Student: A loop at this site carries a leucine, a greasy side chain among mostly small or polar neighbors. The target is a 4Fe-4S cluster-binding domain-containing protein from Campylobacter sp., possibly just one domain, and the binder is a nanobody.

Target: MPQCENFYFKDTNFGELKNIIKSHNAPNAIIVLSGGEPLLHQKNADFKDFLRFLIEQNRQVHFESNGTIEPDFKALPELKNCYFALSVKLENSGESKEKRINARALKSIFANSKGAFYKFVLSGADDEIREIKEILAIQNAAVWLMPLGASKNELEITAAKVAGLAIKHGFNYSDRIHIRLWDNKEGV

Starting nanobody: DVQLQESGGGSVQAGGSLTLSCTASGLTSNNTIMGWYRQAPGKERELIATIPGPRYTLYKDSVQGRFIITRDNTGDNTKSTVTLQMNRLKPEDTAVYYCNTRKFDSTEETWGQGTRVTVSS

Backbone model:
């Protein structure tokens, strides 16, 4: 991961985002596309124009995606120049497997993107590692574990357990520092 | 709107048992996390048990092995009932117990009104 500042963009007016980027003098900052599911916008003309602008500016672009939507690398070849952080949901999310696991999308992203890795949200139960290993059998890649929690109270239970699993199984760990600093306040 | 109805509190002698119940209604999916918190007099509210997924349960160390959280959903997932079976109760378990719910990927929470539990020595 680069050490540069990151810009995070949600679903919004893409023309305004271009102006924001032009007005900021931070050429080494990574552009992170997140919010809902950013690949839902891949057929939108303004989104395509925005992505092409970023690539033409030689910006490093990262998608935060749940891995369920196959990128259209033919229609939008600029996606081949992007990195993907795949927040694939597990059973602990309450979503059915068919809604959260798309093997074709995962294989396509790893085959065609500039780079990709997994981020998994865990409760800390050992059985969750079995689920991760099943996903890695579809497409192997680097794994980052994050503790489940939207508040300090939840993280008190989950963070140590999940960090322990990361050590035990040789995975990376990503804490929720924002929640530790400001609890569950939105928009901080 | 999600609504929570709690029941089952009361007074009990040390070593006894109580069962708390919380029914959440107005749910839109099965991706809701439910849990029990408690707040003792003069203390901060603490999470003691949670069901973050359909078959995962987590407990705070102070109640592990004594408390059992279970969950039963309606078939259409618009209602969920969470039960906290509290065994081998100690005076230090005296608190107001709150049911809590939120969606898996949200910080927005709904709280119950609280149910008092008193454990006499």

Tutor: Every structure and binding effect here comes from computation, not measurement. Numbering runs sequentially along each chain rather than by an antibody scheme, and each mutant is built on the current lead and compared with it.

Student: What does Gly53 to His do in the binder's CDR2?

Tutor: It is expected to hurt. The edit puts a ring where there was no side chain, but neither the start nor the mutant docks reliably, so contacts cannot explain the result.

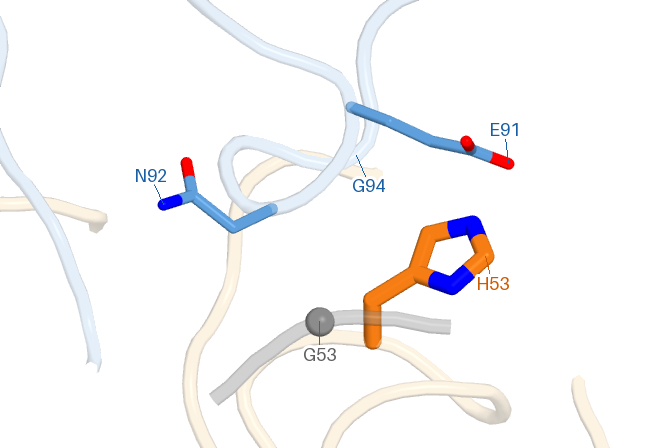
Gly53 to His near target Glu91, Asn92 and Gly94, with old side chains gray, new ones orange and target residues blue. Each close-up shows one of several predicted models, with close polar atoms joined by dashes; the description keeps to bonds found in a majority of the models.

Student: And Arg55 to Phe, in the same loop?

Tutor: Predicted binding is weaker. An aromatic ring replaces a positive charge, and the binder's placement stays uncertain.

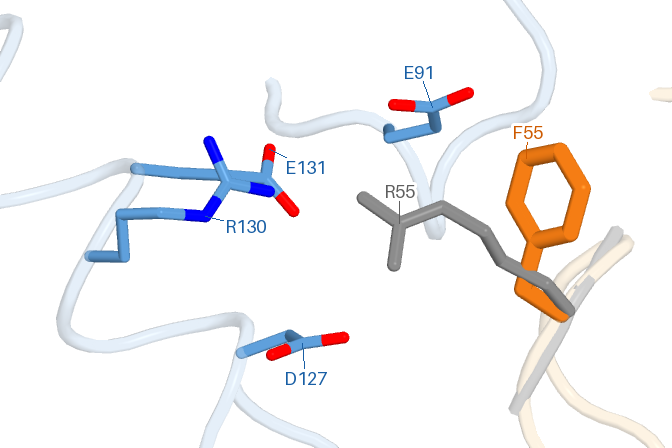
Arg55 to Phe, with target Glu91, Asp127, Arg130 and Glu131.

Student: What about Ser106 to His, in CDR3?

Tutor: That is computed to be unfavorable. Histidine is bulkier than serine, but without a trustworthy pose I cannot blame crowding.

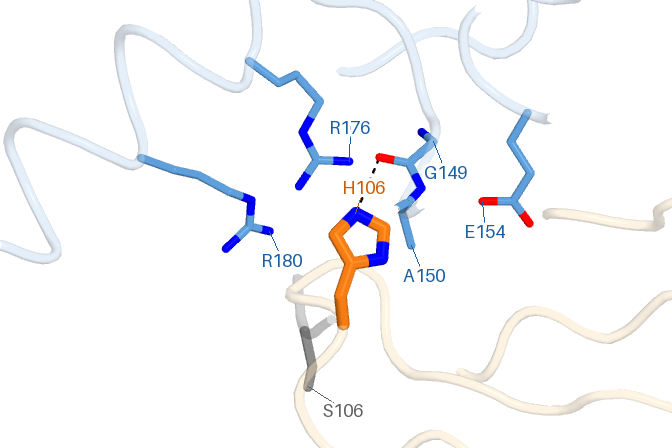
Ser106 to His, with the old binder laid onto the new pose, near target Ala150, Glu154 and Arg176.

Student: Suppose Leu58 to Trp in CDR2 comes with Arg102 to Lys in CDR3?

Tutor: The pair is predicted to destabilize the complex. One edit adds bulk and the other keeps a positive charge. Their effects cannot be separated, and docking remains unresolved.

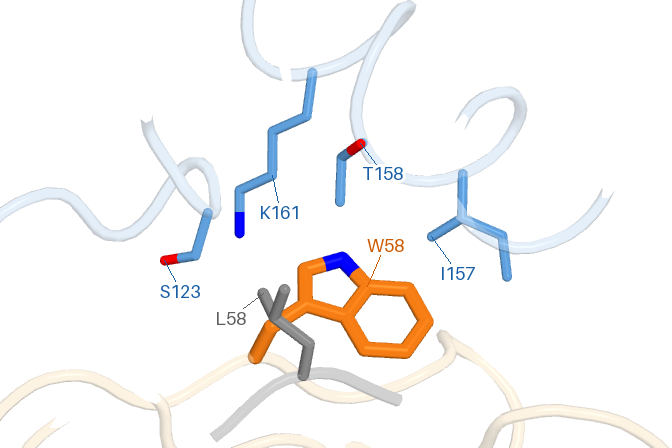
Leu58 to Trp, with target Ser123, Ile157, Thr158 and Lys161.

Student: How does Ser106 to Asp fare?

Tutor: It is expected to hurt as well. A negative charge does not settle the pose either, so the reason is unclear.

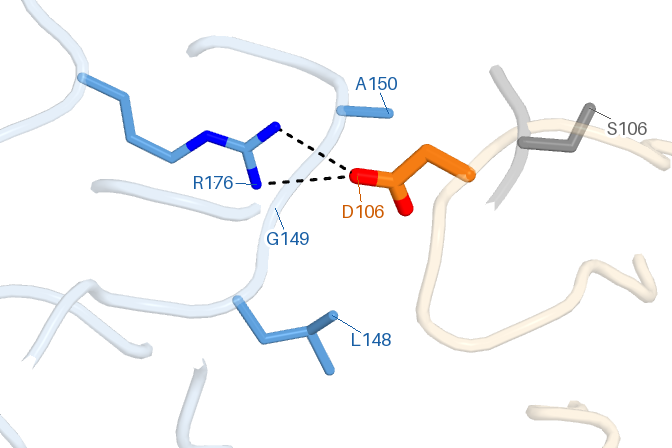
Ser106 to Asp, with target Leu148, Gly149, Ala150 and Arg176.

Student: And Arg55 to Pro?

Tutor: Predicted binding is weaker. Proline removes the charge and constrains the backbone, but there are still no dependable contacts to interpret. The starting design remains the current lead.

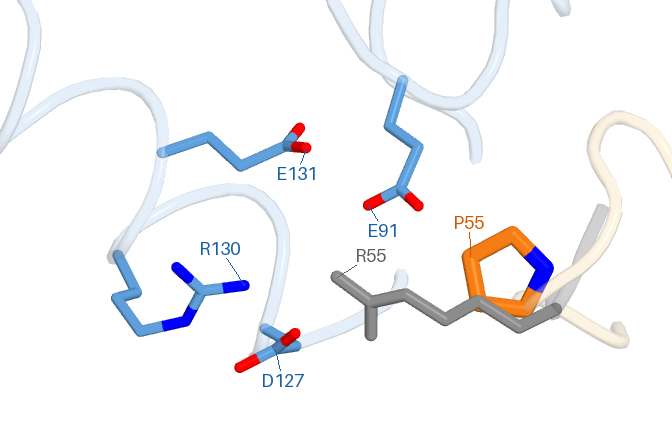
Arg55 to Pro, with target Glu91, Asp127, Arg130 and Glu131.

Student: What happens with Asn31 to Phe in CDR1 plus Pro52 to Val in CDR2?

Tutor: Predicted binding is far stronger, and a defined pose emerges. Val52 rests against the target's Asn92, Ser123 and Leu148, the leucine you mentioned, while Phe31 has no consistent partner. Valine's branched, nonpolar side chain plausibly suits that leucine, but Phe31 could be shaping its own loop, so neither gets sole credit. Both edits enter the current lead.

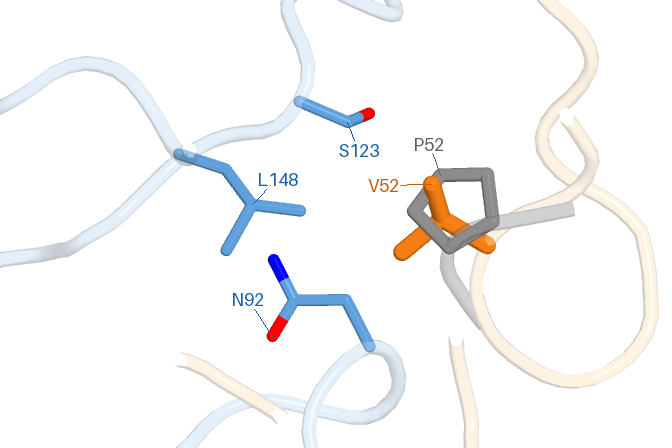
Pro52 to Val, with target Asn92, Ser123 and Leu148.

Student: What does Phe104 to Asn do in CDR3?

Tutor: It is computed to be highly unfavorable. The phenylalanine covers target Asn92, Ser93, Val121 and Leu148, and with asparagine the pose becomes uncertain again. The ring probably anchors the binder on a partly hydrophobic patch that a small amide cannot cover.

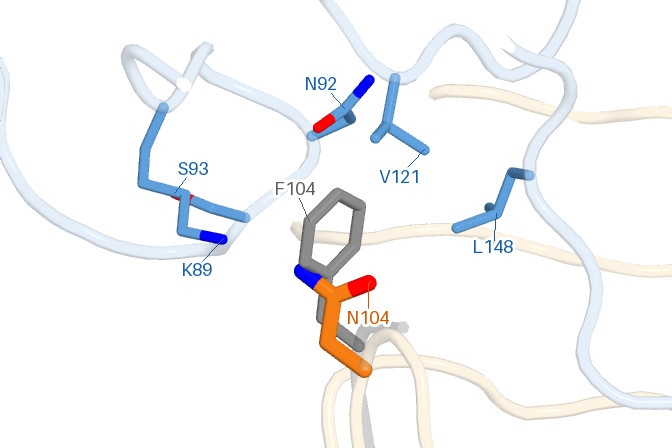
Phe104 to Asn, with target Lys89, Asn92, Ser93, Val121 and Leu148.

Student: How about Tyr56 to His in CDR2?

Tutor: This is expected to help. Tyrosine touches target Asn92, Ala125 and Glu128 and hydrogen-bonds to Glu131. Histidine keeps only Ala125 and Glu128, while the binder's Thr32 gains contact with Asn92. The smaller ring may let the loops sit better, though the contacts do not establish that. His56 joins the current lead.

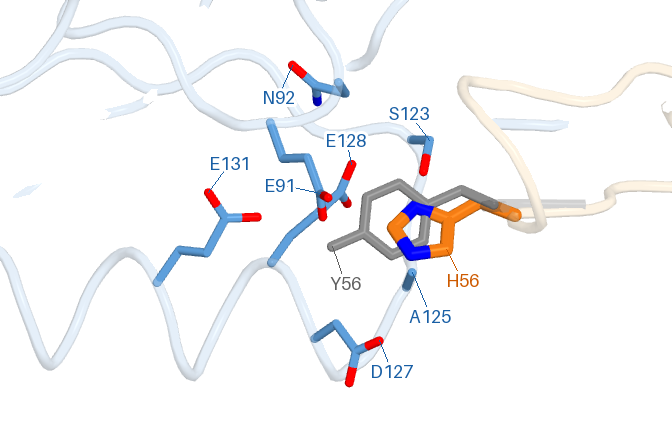
Tyr56 to His, with target Asn92, Ala125, Glu128 and Glu131.

Student: And Leu58 to Ala?

Tutor: That is predicted to destabilize the complex. Leucine lies against target Ser123, Ile157 and Lys161, whereas alanine only grazes the last two. A methyl group seems too short to cover the isoleucine and the lysine's hydrocarbon stem.

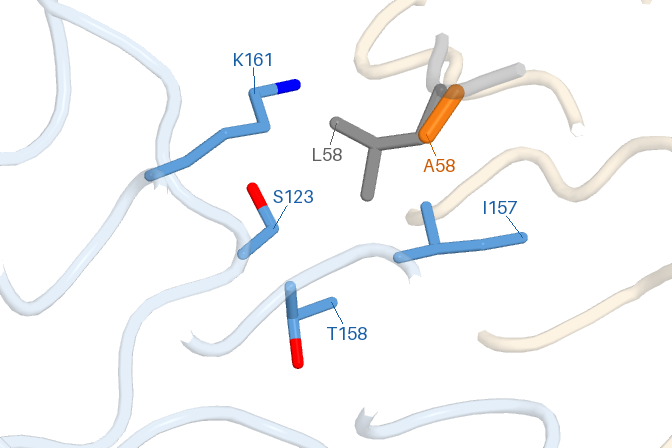
Leu58 to Ala, with target Ser123, Ile157, Thr158 and Lys161.

Student: What if His56 to Tyr accompanies Leu58 to Ala?

Tutor: Predicted binding is weaker. Tyrosine keeps the contacts with target Ala125 and Glu128, reaches Asn92 and hydrogen-bonds to Glu91, while alanine retains only Lys161. The outcome agrees with the separate comparisons at both positions, so an added hydrogen bond is no guarantee of a gain.

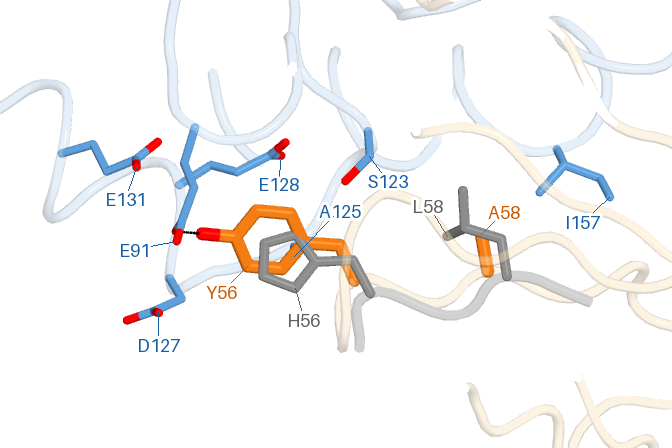
His56 to Tyr and Leu58 to Ala, with target Glu91, Ser123, Ala125, Glu128 and Ile157.

Student: What about Thr32 to Leu in CDR1?

Tutor: It is expected to hurt badly. Threonine nestles against target Asn92 and hydrogen-bonds to its backbone. Leucine has no hydroxyl and finds no lasting contact, and the binder's Thr107 also loses target Ala150. That distant change suggests the small polar residue helps position the whole binder.

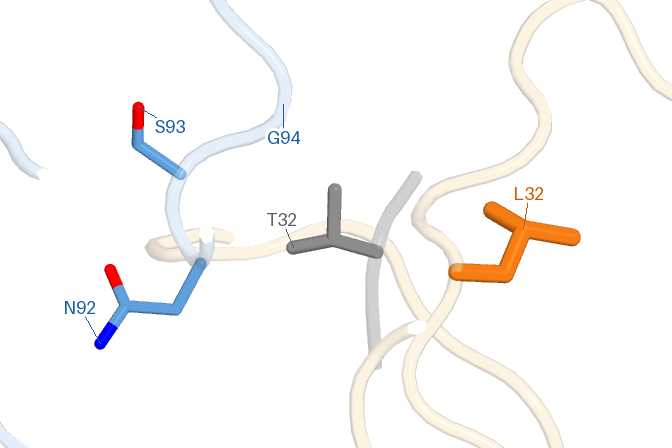
Thr32 to Leu, with target Asn92, Ser93 and Gly94.

Student: And Asn30 to Glu, in that same loop?

Tutor: Predicted binding is essentially unchanged. Asparagine only brushes target Ser93. Glutamate sits near the like-charged target Glu95, and the binder's Arg55 loses its salt bridge to target Glu91, yet neither shows a clear cost. The edit is not kept.

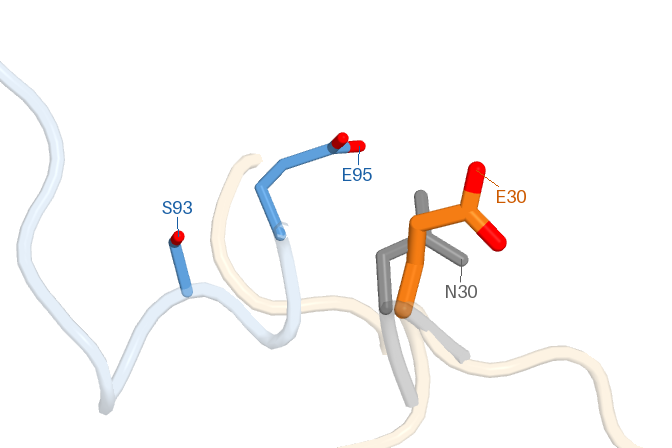
Asn30 to Glu, with target Ser93 and Glu95.

Student: How does Leu58 to Asn fare together with Thr107 to Met in CDR3?

Tutor: The combination is predicted to destabilize the complex greatly. Asn58 still touches target Ile157 and hydrogen-bonds to Lys161 but gives up Ser123. Met107 meets target Ala150, as threonine does. The binder's Thr32 and Val52 both come away from target Asn92. Losing leucine's nonpolar surface may contribute, as with alanine, but the methionine could matter too.

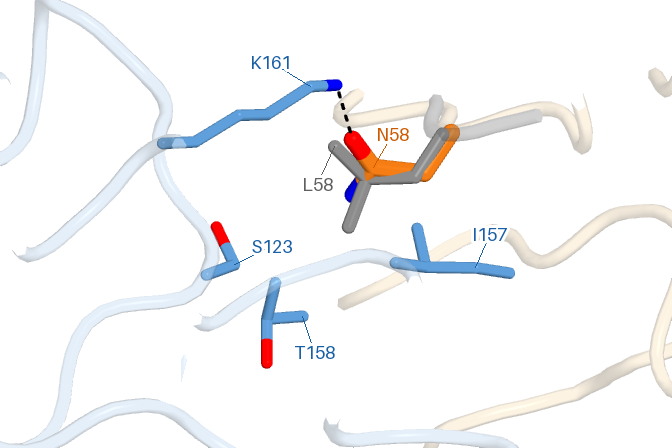
Leu58 to Asn, with target Ser123, Ile157, Thr158 and Lys161.

Student: What does Arg55 to Lys do?

Tutor: It is computed to be about neutral. Arginine forms salt bridges with target Glu91 and Asp127, while lysine, though still positive, holds neither. Those bridges apparently add little, perhaps because water competes for the charges. The current lead keeps arginine.

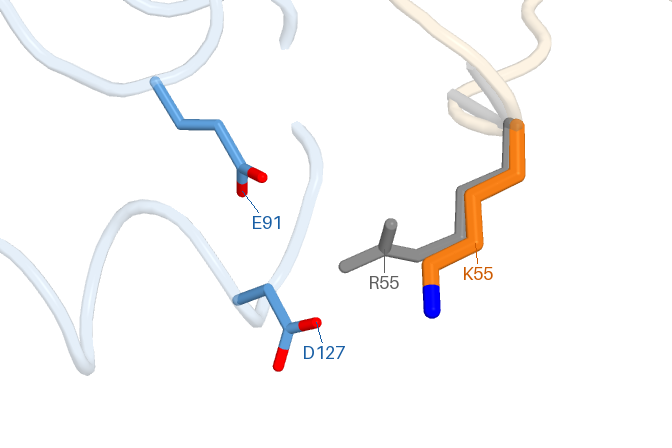
Arg55 to Lys, with target Glu91 and Asp127.

Student: And Glu109 to Tyr in CDR3?

Tutor: That is computed to be favorable. Glutamate sits close to another negative charge, the target's Glu154. Tyrosine lies against that residue and hydrogen-bonds to both it and Ser151, so repulsion appears to give way to attraction. The binder's Arg55 loses target Glu91, but the balance is still positive, and Tyr109 goes into the current lead.

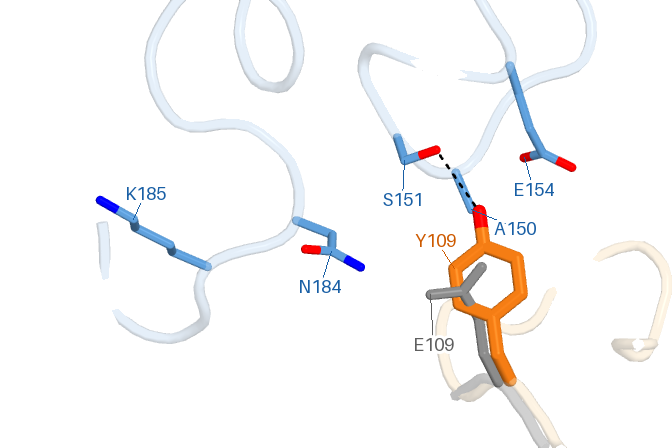
Glu109 to Tyr, with target Ala150, Ser151, Glu154 and Asn184.

Student: What about His56 to Tyr with Tyr109 to Pro?

Tutor: Together they are expected to hurt. In the current lead, His56 hydrogen-bonds to target Ser123 and touches Ser123, Gly124 and Ala125. Tyr56 instead lies along Ala125, Asp127 and Glu128, bonding to Glu131. Pro109 drops the links to target Ser151 and Glu154. Elsewhere, binder Thr32 gains target Ser93, and binder Arg55 regains target Glu91 but nears the like-charged Arg130. Either edit could account for the decline.

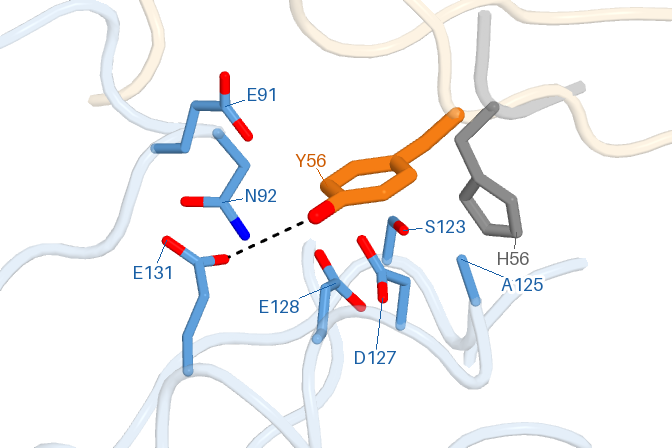
His56 to Tyr, with target Ser123, Ala125, Asp127, Glu128 and Glu131.

Student: And Arg102 to His?

Tutor: Predicted binding is weaker. Arginine touches target Ala150 and forms a salt bridge with Glu154, while the shorter, mostly neutral histidine offers only a hydrogen bond to Glu154. Binder Asp105 gains target Leu148 and a salt bridge to Arg176, but binder Leu58 loses target Lys161 and Tyr109 no longer lies against Glu154. Arginine's reach and charge probably suit this acidic spot better.

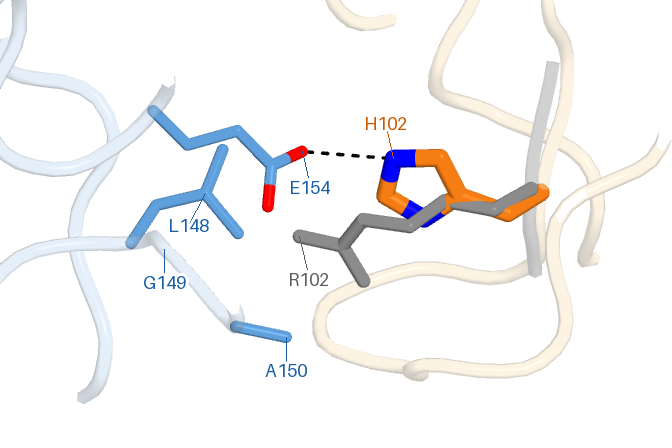
Arg102 to His, with target Leu148, Gly149, Ala150 and Glu154.

Student: Which design comes out best overall?

Tutor: The one carrying Asn31 to Phe, Pro52 to Val, Tyr56 to His and Glu109 to Tyr. Its predicted binding is far stronger than the start's, though confidence in the modelled interface is only moderate.

Final nanobody: DVQLQESGGGSVQAGGSLTLSCTASGLTSNFTIMGWYRQAPGKERELIATIVGPRHTLYKDSVQGRFIITRDNTGDNTKSTVTLQMNRLKPEDTAVYYCNTRKFDSTEYTWGQGTRVTVSS

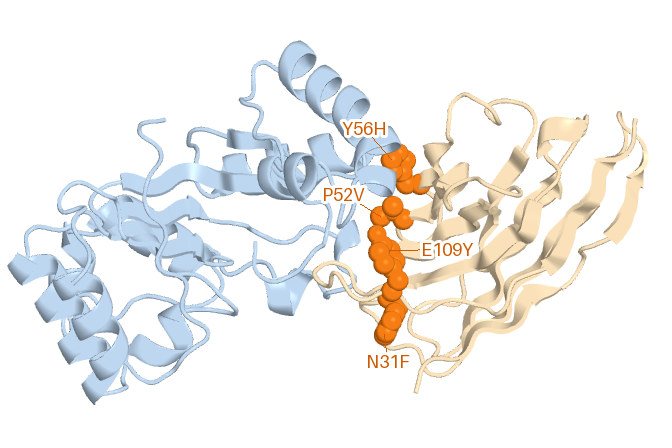
The whole final complex, with the target pale blue, the binder pale orange and side chains that differ from the start as orange spheres.

Student: So what does this target want from a binder?

Tutor: The predictions favor nonpolar cover around target Leu148 and Val121, led by the binder's aromatic Phe104, with Val52 and Ile33 also meeting the leucine. They favor a small hydrogen-bonding side chain at binder position 32 for the backbone of target Asn92, histidine over tyrosine at 56, and leucine at 58 against target Ile157 and Lys161. Target Glu154 is best met by the binder's positive Arg102 and neutral, hydrogen-bonding Tyr109.

The model also places binder framework residues Tyr37, Leu47 and Lys60 along the target helix bearing Asn153 and Glu156, and pairs binder Asp105 with target Lys89, though no edit probes these. The binder's Asn30 and the salt bridges of its Arg55 appear to matter little. The predictions argue against a small polar residue at 104, a bulky greasy one at 32, trimming Leu58 or Arg102, and an acidic side chain facing target Glu154.